# Nanobody swaps against a Burkholderia cenocepacia IS110 family transposase

Target sequence: MSQPVFVGIDVAKDSVEVCCSDTSTHAFENTEAEHAKLLRWLRRKTVTLVILEATGGYERACAVALAGAGLPVSVI

Starting nanobody (both chains are numbered sequentially): EVQLQESGGGLVQAGGSLRLSCAASGSDYSFIFMGWYRQAPGKQREVVAVISSNGITNYVDSVKGRFTISRDNAKNTVYLQMNSLKPEDTAVYYCNVFYFGKGFKPEWGKGTLVTVSS

Structure prediction before any mutation:
């Protein structure tokens, strides 16, 4: 039974901190390789919304990676 | 520090309705999403319903069509309208919130008990 999941992502210069509505959490580095790991981790879930906060550009690479993979990303 | 207070639980017969409330106080945070969770005796806590800051909702399949989550952003309060209650809905219901910089509140509240008798 899959549960729909909202995902909140806090992106800083060197880190990506992820919190899901299923209460799971994970931390990644803010690099292209680590964004790929984040995407693989999220693909194990039924993700229905991903929210990132704009942080002056540090968030853009992560947001592009997730949106390019078809996840429903909203940057706020 | 955010403080969460769940209320609205009680004893109700199957087919009945209850409305749960959860007020968040302590600081002026902008919550990205708020949610209701429940834990029945001997079971793991599960998500029941979640609502985003822009009003998008998700529900676990077992409550779709019976439960409605809503939020009042001015009061930082999330509600769960529970209709057509079944004995399987018996659980302690908890709320939690997510906001940037902190993630989920690390401590769960005491919750509010919902008992549905047949």
């Amino acid at each position: 039974m899959s549960q729909p999941v909202f995902v909140g992502i806090d992106v800083a210069k060197d880190s990506v901190e992820v919190c899901c509505s299923d209460t799971s959490t994970h931390a990644f580095e803010n690099t292209e390789a680590e964004h790929a790991k984040l995407l693989r981790w999220l693909r194990r879930k039924t993700v229905t919304l991903v929210i990132l906060e704009a942080t002056g550009g540090y968030e853009r690479a992560c947001a592009v990676a997730l949106a390019g993979a078809g996840l429903p990303v909203s940057v706020i | 520090e955010v403080q969460l207070q769940e209320s609205g639980g009680g004893l109700v017969q199957a087919g009945g309705s209850l409305r749960l409330s959860c007020a968040a106080s302590g600081s002026d945070y902008s919550f990205i999403f708020m949610g209701w969770y429940r834990q029945a005796p001997g079971k793991q806590r599960e998500v029941v319903a979640v609502i985003s800051s822009n009003g998008i909702t998700n529900y676990v399949d077992s409550v779709k069509g019976r439960f409605t989550i809503s939020r009042d952003n001015a009061k930082n309060t999330v509600y769960l309208q529970m209709n057509s209650l079944k004995p399987e809905d018996t659980a302690v219901y908890y709320c939690n919130v997510f906001y940037f910089g902190k993630g989920f509140k690390p401590e769960w509240g005491k919750g509010t008990l919902v008992t549905v008798s047949s």

All structures and effects here come from a prediction model, so real binding may differ.

## Serine 52 to tyrosine, isoleucine 56 to serine, asparagine 58 to isoleucine

All three CDR2 residues touch target Phe6. Ile56 also reaches target Leu49, while Asn58 meets Pro4 and hydrogen-bonds to Thr48. The modelled interaction gets much weaker, with no reliable pose. Tyrosine may crowd the site, but the swaps cannot be separated.

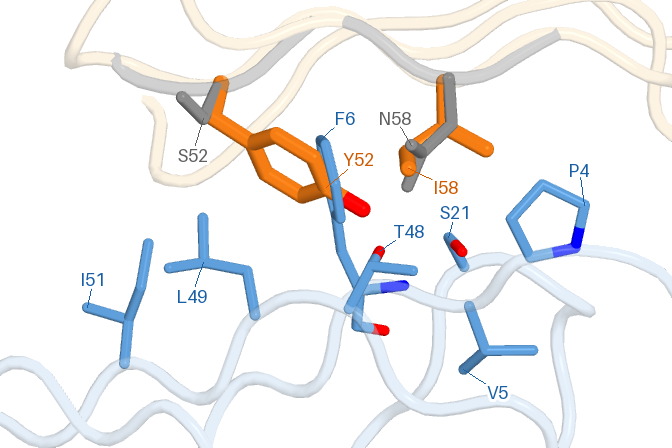
Tyr52 and Ile58 overlaid on the earlier pose near target Phe6 and Thr48, with old side chains gray, new ones orange and target residues blue. Only one of the repeated predictions is pictured each time, with dashes for its possible hydrogen bonds; the discussion ignores those that don't recur across predictions.

## Serine 52 to alanine

The binder's Ser52 rests against target Phe6. With alanine, the modelled interaction holds level, and the starting design remains the incumbent. Ala52 keeps the contact, suggesting that the hydroxyl adds little.

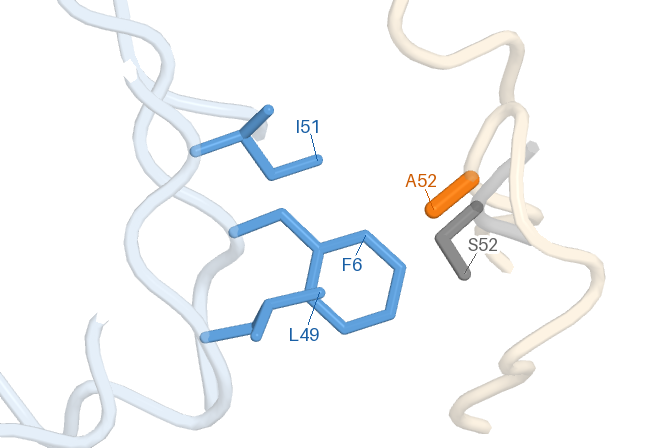
Serine 52 to alanine, beside target Phe6.

## Phenylalanine 98 to tyrosine

In CDR3, Phe98 lies on target Gly8 and Cys19. The modelled interaction hardly changes, so the swap is not kept. Tyr98 touches target Cys19 and Cys20 and hydrogen-bonds to the latter's backbone, perhaps only repaying the cost of taking its hydroxyl out of water.

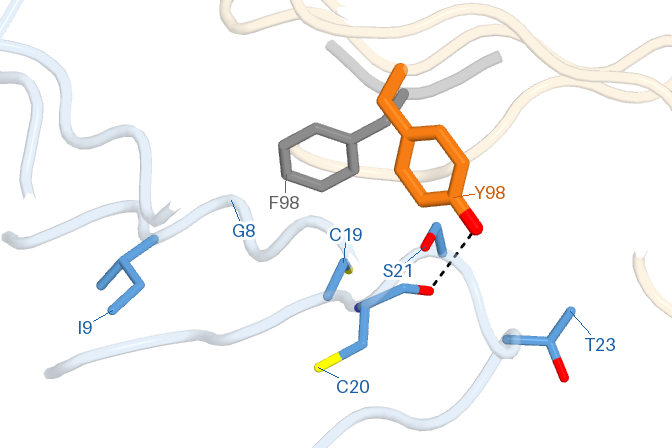
Phenylalanine 98 to tyrosine, near target Gly8, Cys19 and Cys20.

## Phenylalanine 104 to isoleucine

CDR3's Phe104 covers target Cys19, Cys20, Ser21 and Thr23. This swap strengthens the modelled interaction, and the candidate becomes the incumbent. Ile104 sits against target Gly8, Asp10, Glu17 and Cys19. A compact, branched side chain probably fits these strands better, even though binder Gly101 loses its backbone hydrogen bond to target Asp10.

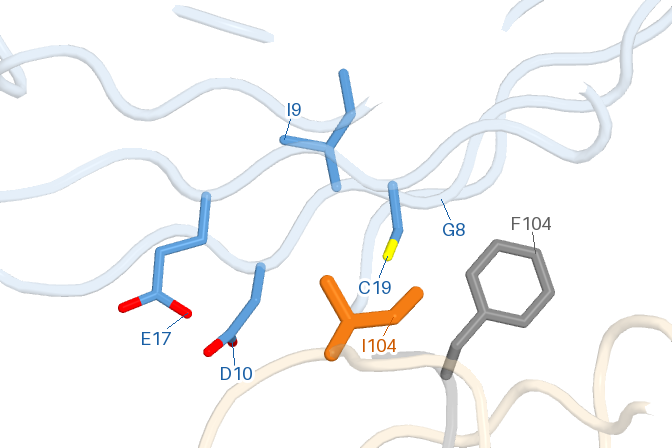
Phenylalanine 104 to isoleucine, with the old binder overlaid, near target Asp10, Glu17 and Cys19.

## Isoleucine 32 to valine, valine 50 to alanine, serine 52 to glutamate

CDR1's Ile32 touches target Ile51, Val50 meets target Phe6 and Ser21, and Ser52 shares Phe6. The result is a far weaker modelled interaction and no dependable pose. Trimming two hydrophobic side chains while putting charge beside an aromatic ring could spoil the packing.

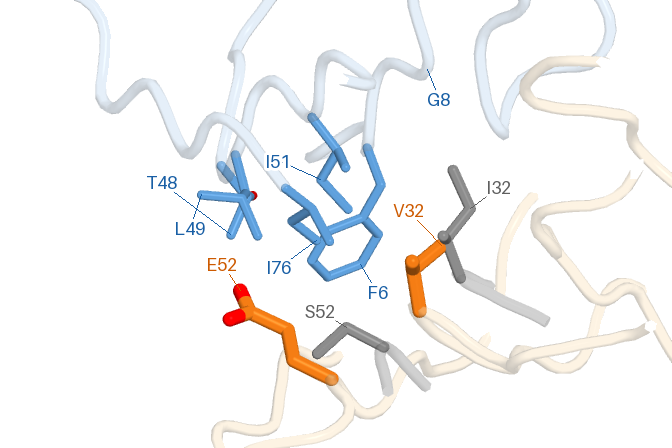
Val32 and Glu52, with target Phe6 and Ile51.

## Phenylalanine 33 to tyrosine, phenylalanine 100 to tyrosine

CDR1's Phe33 contacts target Phe6, Val7 and Ile51. CDR3's Phe100 spans target Ile9, Asp10, Ile51, Leu52, Glu53 and Ile76. The modelled interaction weakens sharply, leaving no trustworthy pose. Either hydroxyl may be awkward to bury in these largely hydrophobic surroundings.

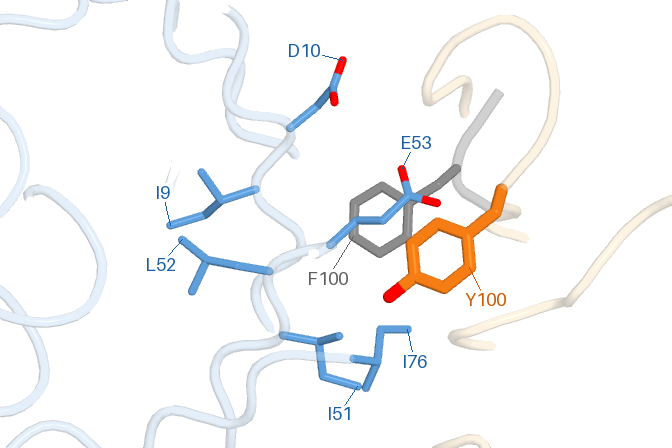
Tyr100 overlaid on the earlier pose, among target Ile9, Ile51 and Ile76.

## Phenylalanine 33 to tyrosine, isoleucine 56 to leucine

The binder's Phe33 and Ile56 both touch target Phe6, with Phe33 also on Val7 and Ile51. Here the modelled interaction gets weaker. Tyr33 leaves target Ile51 and hydrogen-bonds to the backbone of Cys19, Cys20 and Ser21, while Leu56 adds target Leu49. The added contacts do not explain the decline, though burying a hydroxyl may contribute.

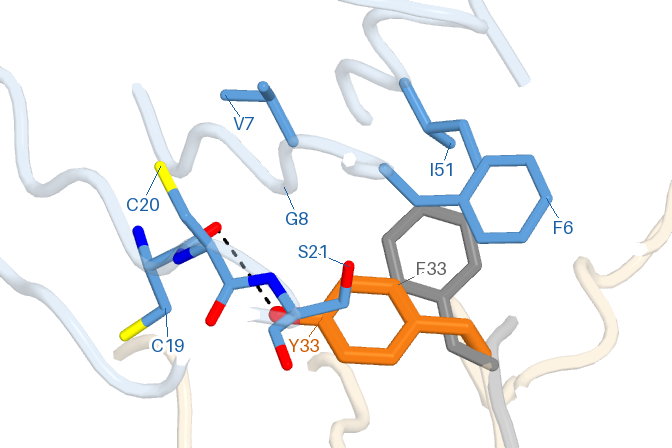
Phenylalanine 33 to tyrosine, near target Phe6, Cys20 and Ser21.

## Phenylalanine 33 to methionine, serine 52 to arginine

These binder residues also share target Phe6. Changing them makes the modelled interaction much weaker, and no convincing pose emerges. Flexible methionine may replace a flat ring poorly, and arginine brings bulk and charge to a hydrophobic patch.

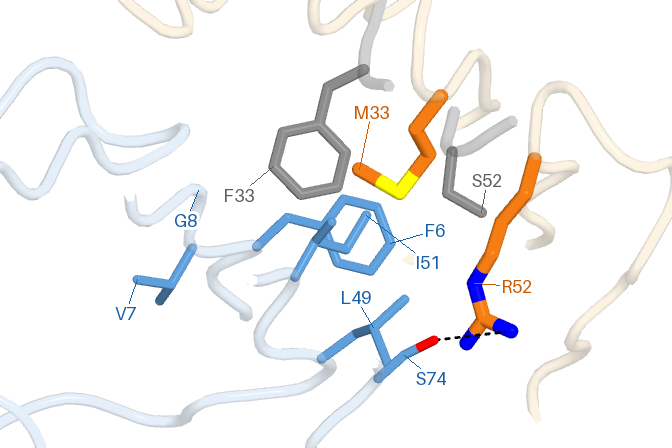
Met33 and Arg52, near target Phe6, Val7 and Ile51.

## Serine 52 to leucine, phenylalanine 98 to arginine, isoleucine 104 to valine

Ser52 touches target Phe6, Phe98 lies along target Cys19 to Ser21, and Ile104 meets target Gly8, Asp10, Glu17 and Cys19. The modelled interaction ends up far weaker. Leu52 adds target Ile51, but Arg98 keeps only Cys19 and Val104 has no lasting contact. Binder Phe33 also leaves target Phe6, Val7 and Ile51, suggesting disruption beyond the swapped sites.

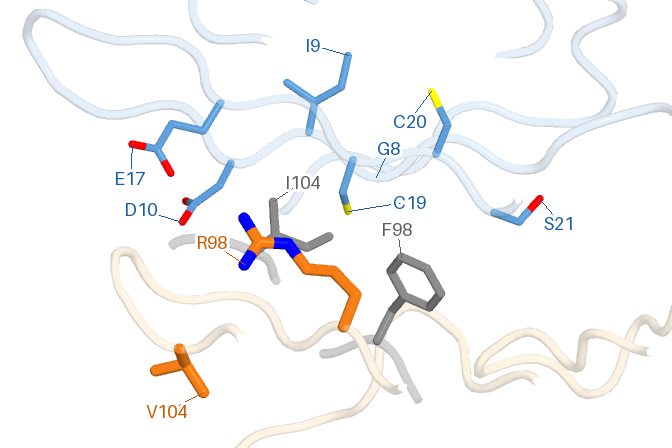
Arg98 and Val104, near target Asp10, Glu17 and Cys19.

## Serine 52 to alanine, isoleucine 56 to glutamate, asparagine 58 to leucine

All three sit on target Phe6, and Asn58 also touches target Pro4 and hydrogen-bonds to Thr48. The modelled interaction gets much stronger, making this the incumbent.

Ala52 stays on target Phe6, Glu56 moves to Leu49, and Leu58 covers Pro4, Val5 and Phe6. Binder Tyr59 gains a backbone hydrogen bond to target Gln3. Since Ala52 alone made little difference earlier, the other swaps probably matter more. Leucine plausibly suits this nonpolar stretch, though its effect is not isolated.

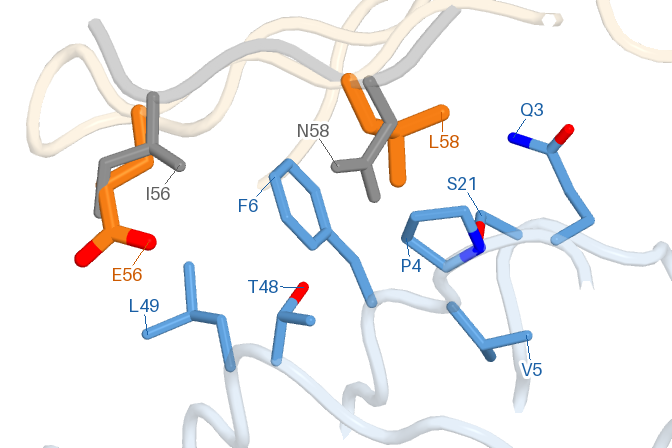
Leu58 and Glu56, with target Pro4, Val5, Phe6 and Leu49.

## Aspartate 28 to isoleucine, phenylalanine 31 to methionine

Neither CDR1 residue has a lasting target contact. The modelled interaction grows stronger, and both swaps join the incumbent. The new side chains also stay clear of the target, so any effect is probably indirect, perhaps through loop shape. Nearby, binder Ile32 gains target Gly8, while Phe33 trades target Gly8 and Ile51 for Cys19 and Cys20.

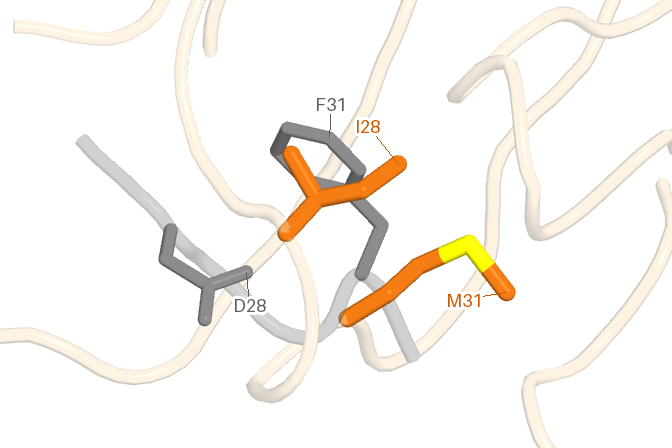
Ile28 and Met31 with the old binder overlaid and no target residue close enough to draw.

## Glutamate 56 to aspartate, phenylalanine 98 to lysine, phenylalanine 100 to arginine

Glu56 now touches target Phe6, Phe98 meets target Cys19, and Phe100 covers target Ile9, Asp10, Ile51, Glu53 and Ile76. This candidate's modelled interaction is much weaker. Asp56 and Lys98 keep their partners, but Arg100 retains only target Glu53 and Ile76. Positive charge near acidic residues seems a poor substitute for aromatic packing.

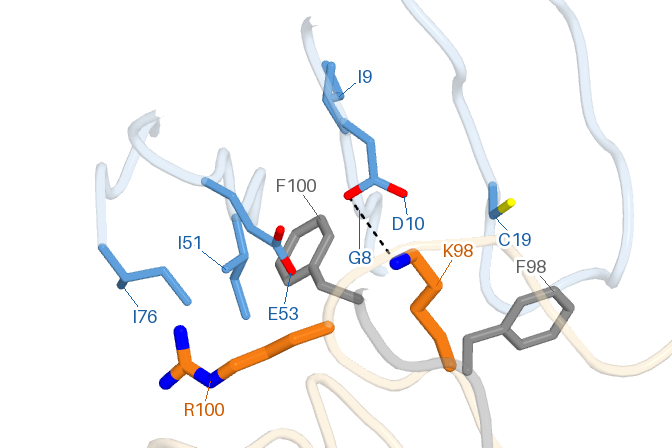
Arg100 and Lys98, near target Cys19, Glu53 and Ile76.

## Isoleucine 32 to leucine, phenylalanine 33 to leucine

Ile32 contacts target Gly8 and Ile51, while Phe33 spans target Phe6, Val7 and Cys19 to Ser21. The pair weakens the modelled interaction. Leu32 keeps its partners, but Leu33 loses target Ser21, and binder Phe100 slips off target Ile9 and Ile51. Shape probably matters here as well as hydrophobicity.

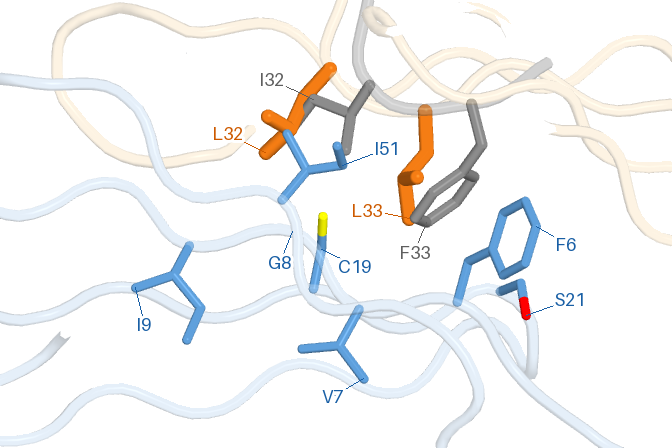
Leu32 and Leu33, near target Phe6, Ser21 and Ile51.

## Phenylalanine 33 to glutamine

This time the binder's Phe33, lying between target Phe6 and Ser21, changes alone. A weaker modelled interaction follows. Gln33 holds only target Ser21, losing Phe6, Val7, Cys19 and Cys20. A polar amide apparently cannot replace the ring's broad nonpolar face.

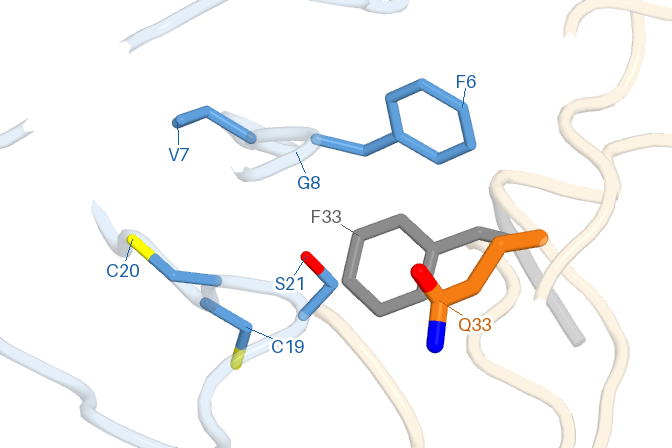
Phenylalanine 33 to glutamine, with target Phe6, Val7 and Ser21.

## Serine 53 to leucine, glycine 103 to asparagine, isoleucine 104 to arginine

Ser53 grazes target Ile51, and Gly103 brushes target Asp10 and Glu17. Ile104 now contacts target Ile9, Asp10, Glu17, Val18 and Cys19, with a backbone hydrogen bond to Glu17. The modelled interaction becomes far weaker. Leu53 and Asn103 remain marginal, and Arg104 loses steady contact despite the nearby acids. Lost packing is a likely cause, though replacing glycine may also strain the loop.

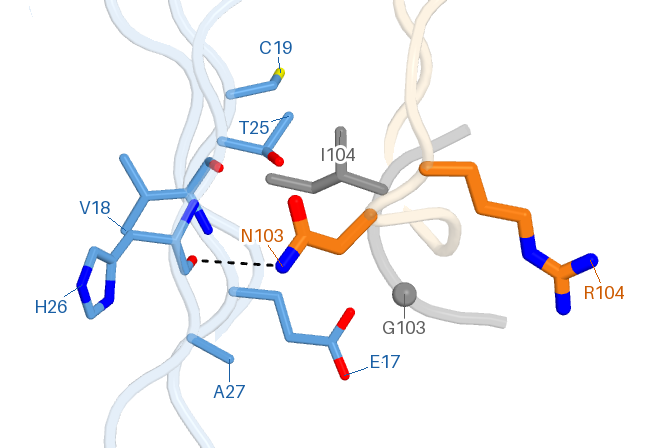
Arg104 and Asn103, with the old binder overlaid, near target Glu17, Val18 and Cys19.

## Alanine 52 to valine, leucine 58 to phenylalanine

Ala52 touches target Phe6, and Leu58 covers target Pro4 to Phe6. The modelled interaction weakens greatly. The pose shifts: Val52 moves to target Ile51, Phe58 exchanges target Val5 for Thr48, and binder Phe33 loses target Cys19 and Cys20. Extra bulk around target Phe6 may push the binder out of place.

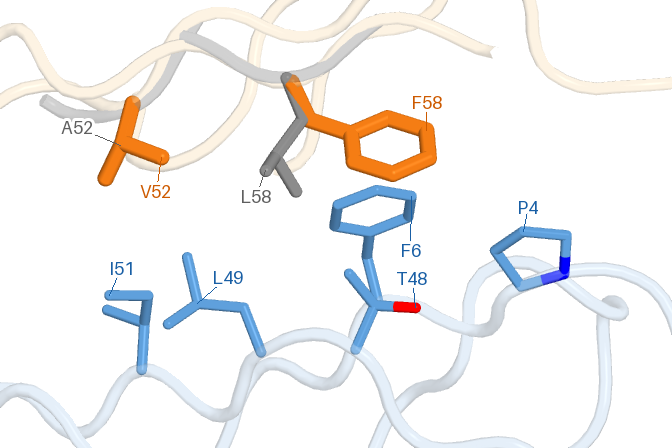
Phe58 and Val52, with the old binder overlaid, near target Phe6, Thr48 and Ile51.

## Phenylalanine 33 to tyrosine, phenylalanine 98 to isoleucine, isoleucine 104 to glutamate

All three binder residues touch target Cys19, with Phe33 extending to Phe6 and Ile104 to Asp10 and Glu17. Together the swaps leave a much weaker modelled interaction, without a reliable pose. Glu104 could be repelled by those target acids, although either other swap may contribute.

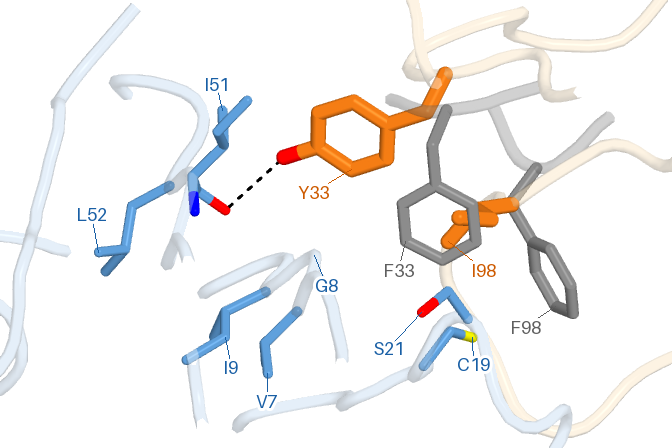
Tyr33 and Ile98, near target Val7, Cys19 and Ser21.

## Serine 53 to isoleucine, lysine 102 to arginine

Ser53 only skims target Ile51, and CDR3's Lys102 has no persistent contact. The modelled interaction gets weaker. Ile53 stays peripheral and Arg102 just reaches target Asp10. Elsewhere, binder Phe33 loses target Cys19, and Ile104 trades target Ile9 for Gly8. These mixed changes offer no clear explanation.

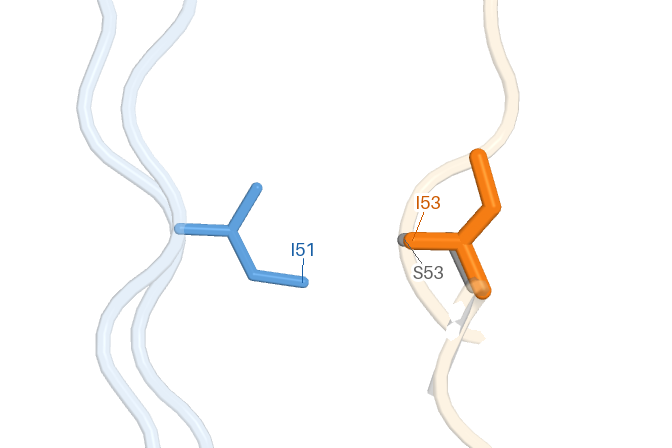
Serine 53 to isoleucine, beside target Ile51.

## What this target wants from a binder

The best design carries Ile28, Met31, Ala52, Glu56, Leu58 and Ile104. Its modelled interaction is much stronger than the starting design's, with a confidently predicted interface.

Final sequence: EVQLQESGGGLVQAGGSLRLSCAASGSIYSMIFMGWYRQAPGKQREVVAVIASNGETLYVDSVKGRFTISRDNAKNTVYLQMNSLKPEDTAVYYCNVFYFGKGIKPEWGKGTLVTVSS

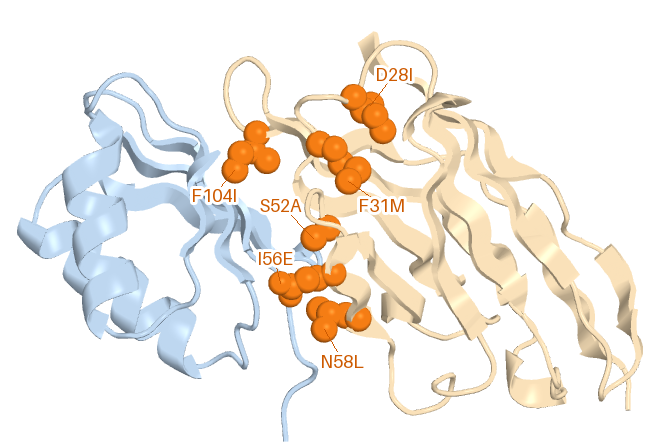
The final complex, with the target pale blue, the binder pale orange and side chains that differ from the start as orange spheres.

The predictions favor closely fitted hydrophobic side chains across the target's strands. In the binder, they favor phenylalanine at 33, bridging target Phe6 and Cys19 to Ser21, and isoleucine at 104, against target Ile9, Asp10 and Glu17 to Cys19. Position 98 accepts phenylalanine or tyrosine on target Cys19. Phe100, against target Ile9, Ile51 and Ile76, also looks worth keeping, though it was never changed alone.

Around target Phe6, the favored binder combination is a small residue at 52, Val50, Glu56 and Leu58. Binder Ile32 covers target Gly8 and Ile51. The untested framework residues Tyr37 and Trp108 meet target Thr23, with Tyr37 also hydrogen-bonding to the Ser21 backbone. Binder Ile28 and Met31 seem to help indirectly as a pair.

The predictions discourage polar replacements at binder position 33, anything larger than alanine or serine at 52, and charge at 98, 100 or 104, though most of that evidence comes from combined swaps. Extra hydrogen bonds do not by themselves ensure a stronger modelled interaction.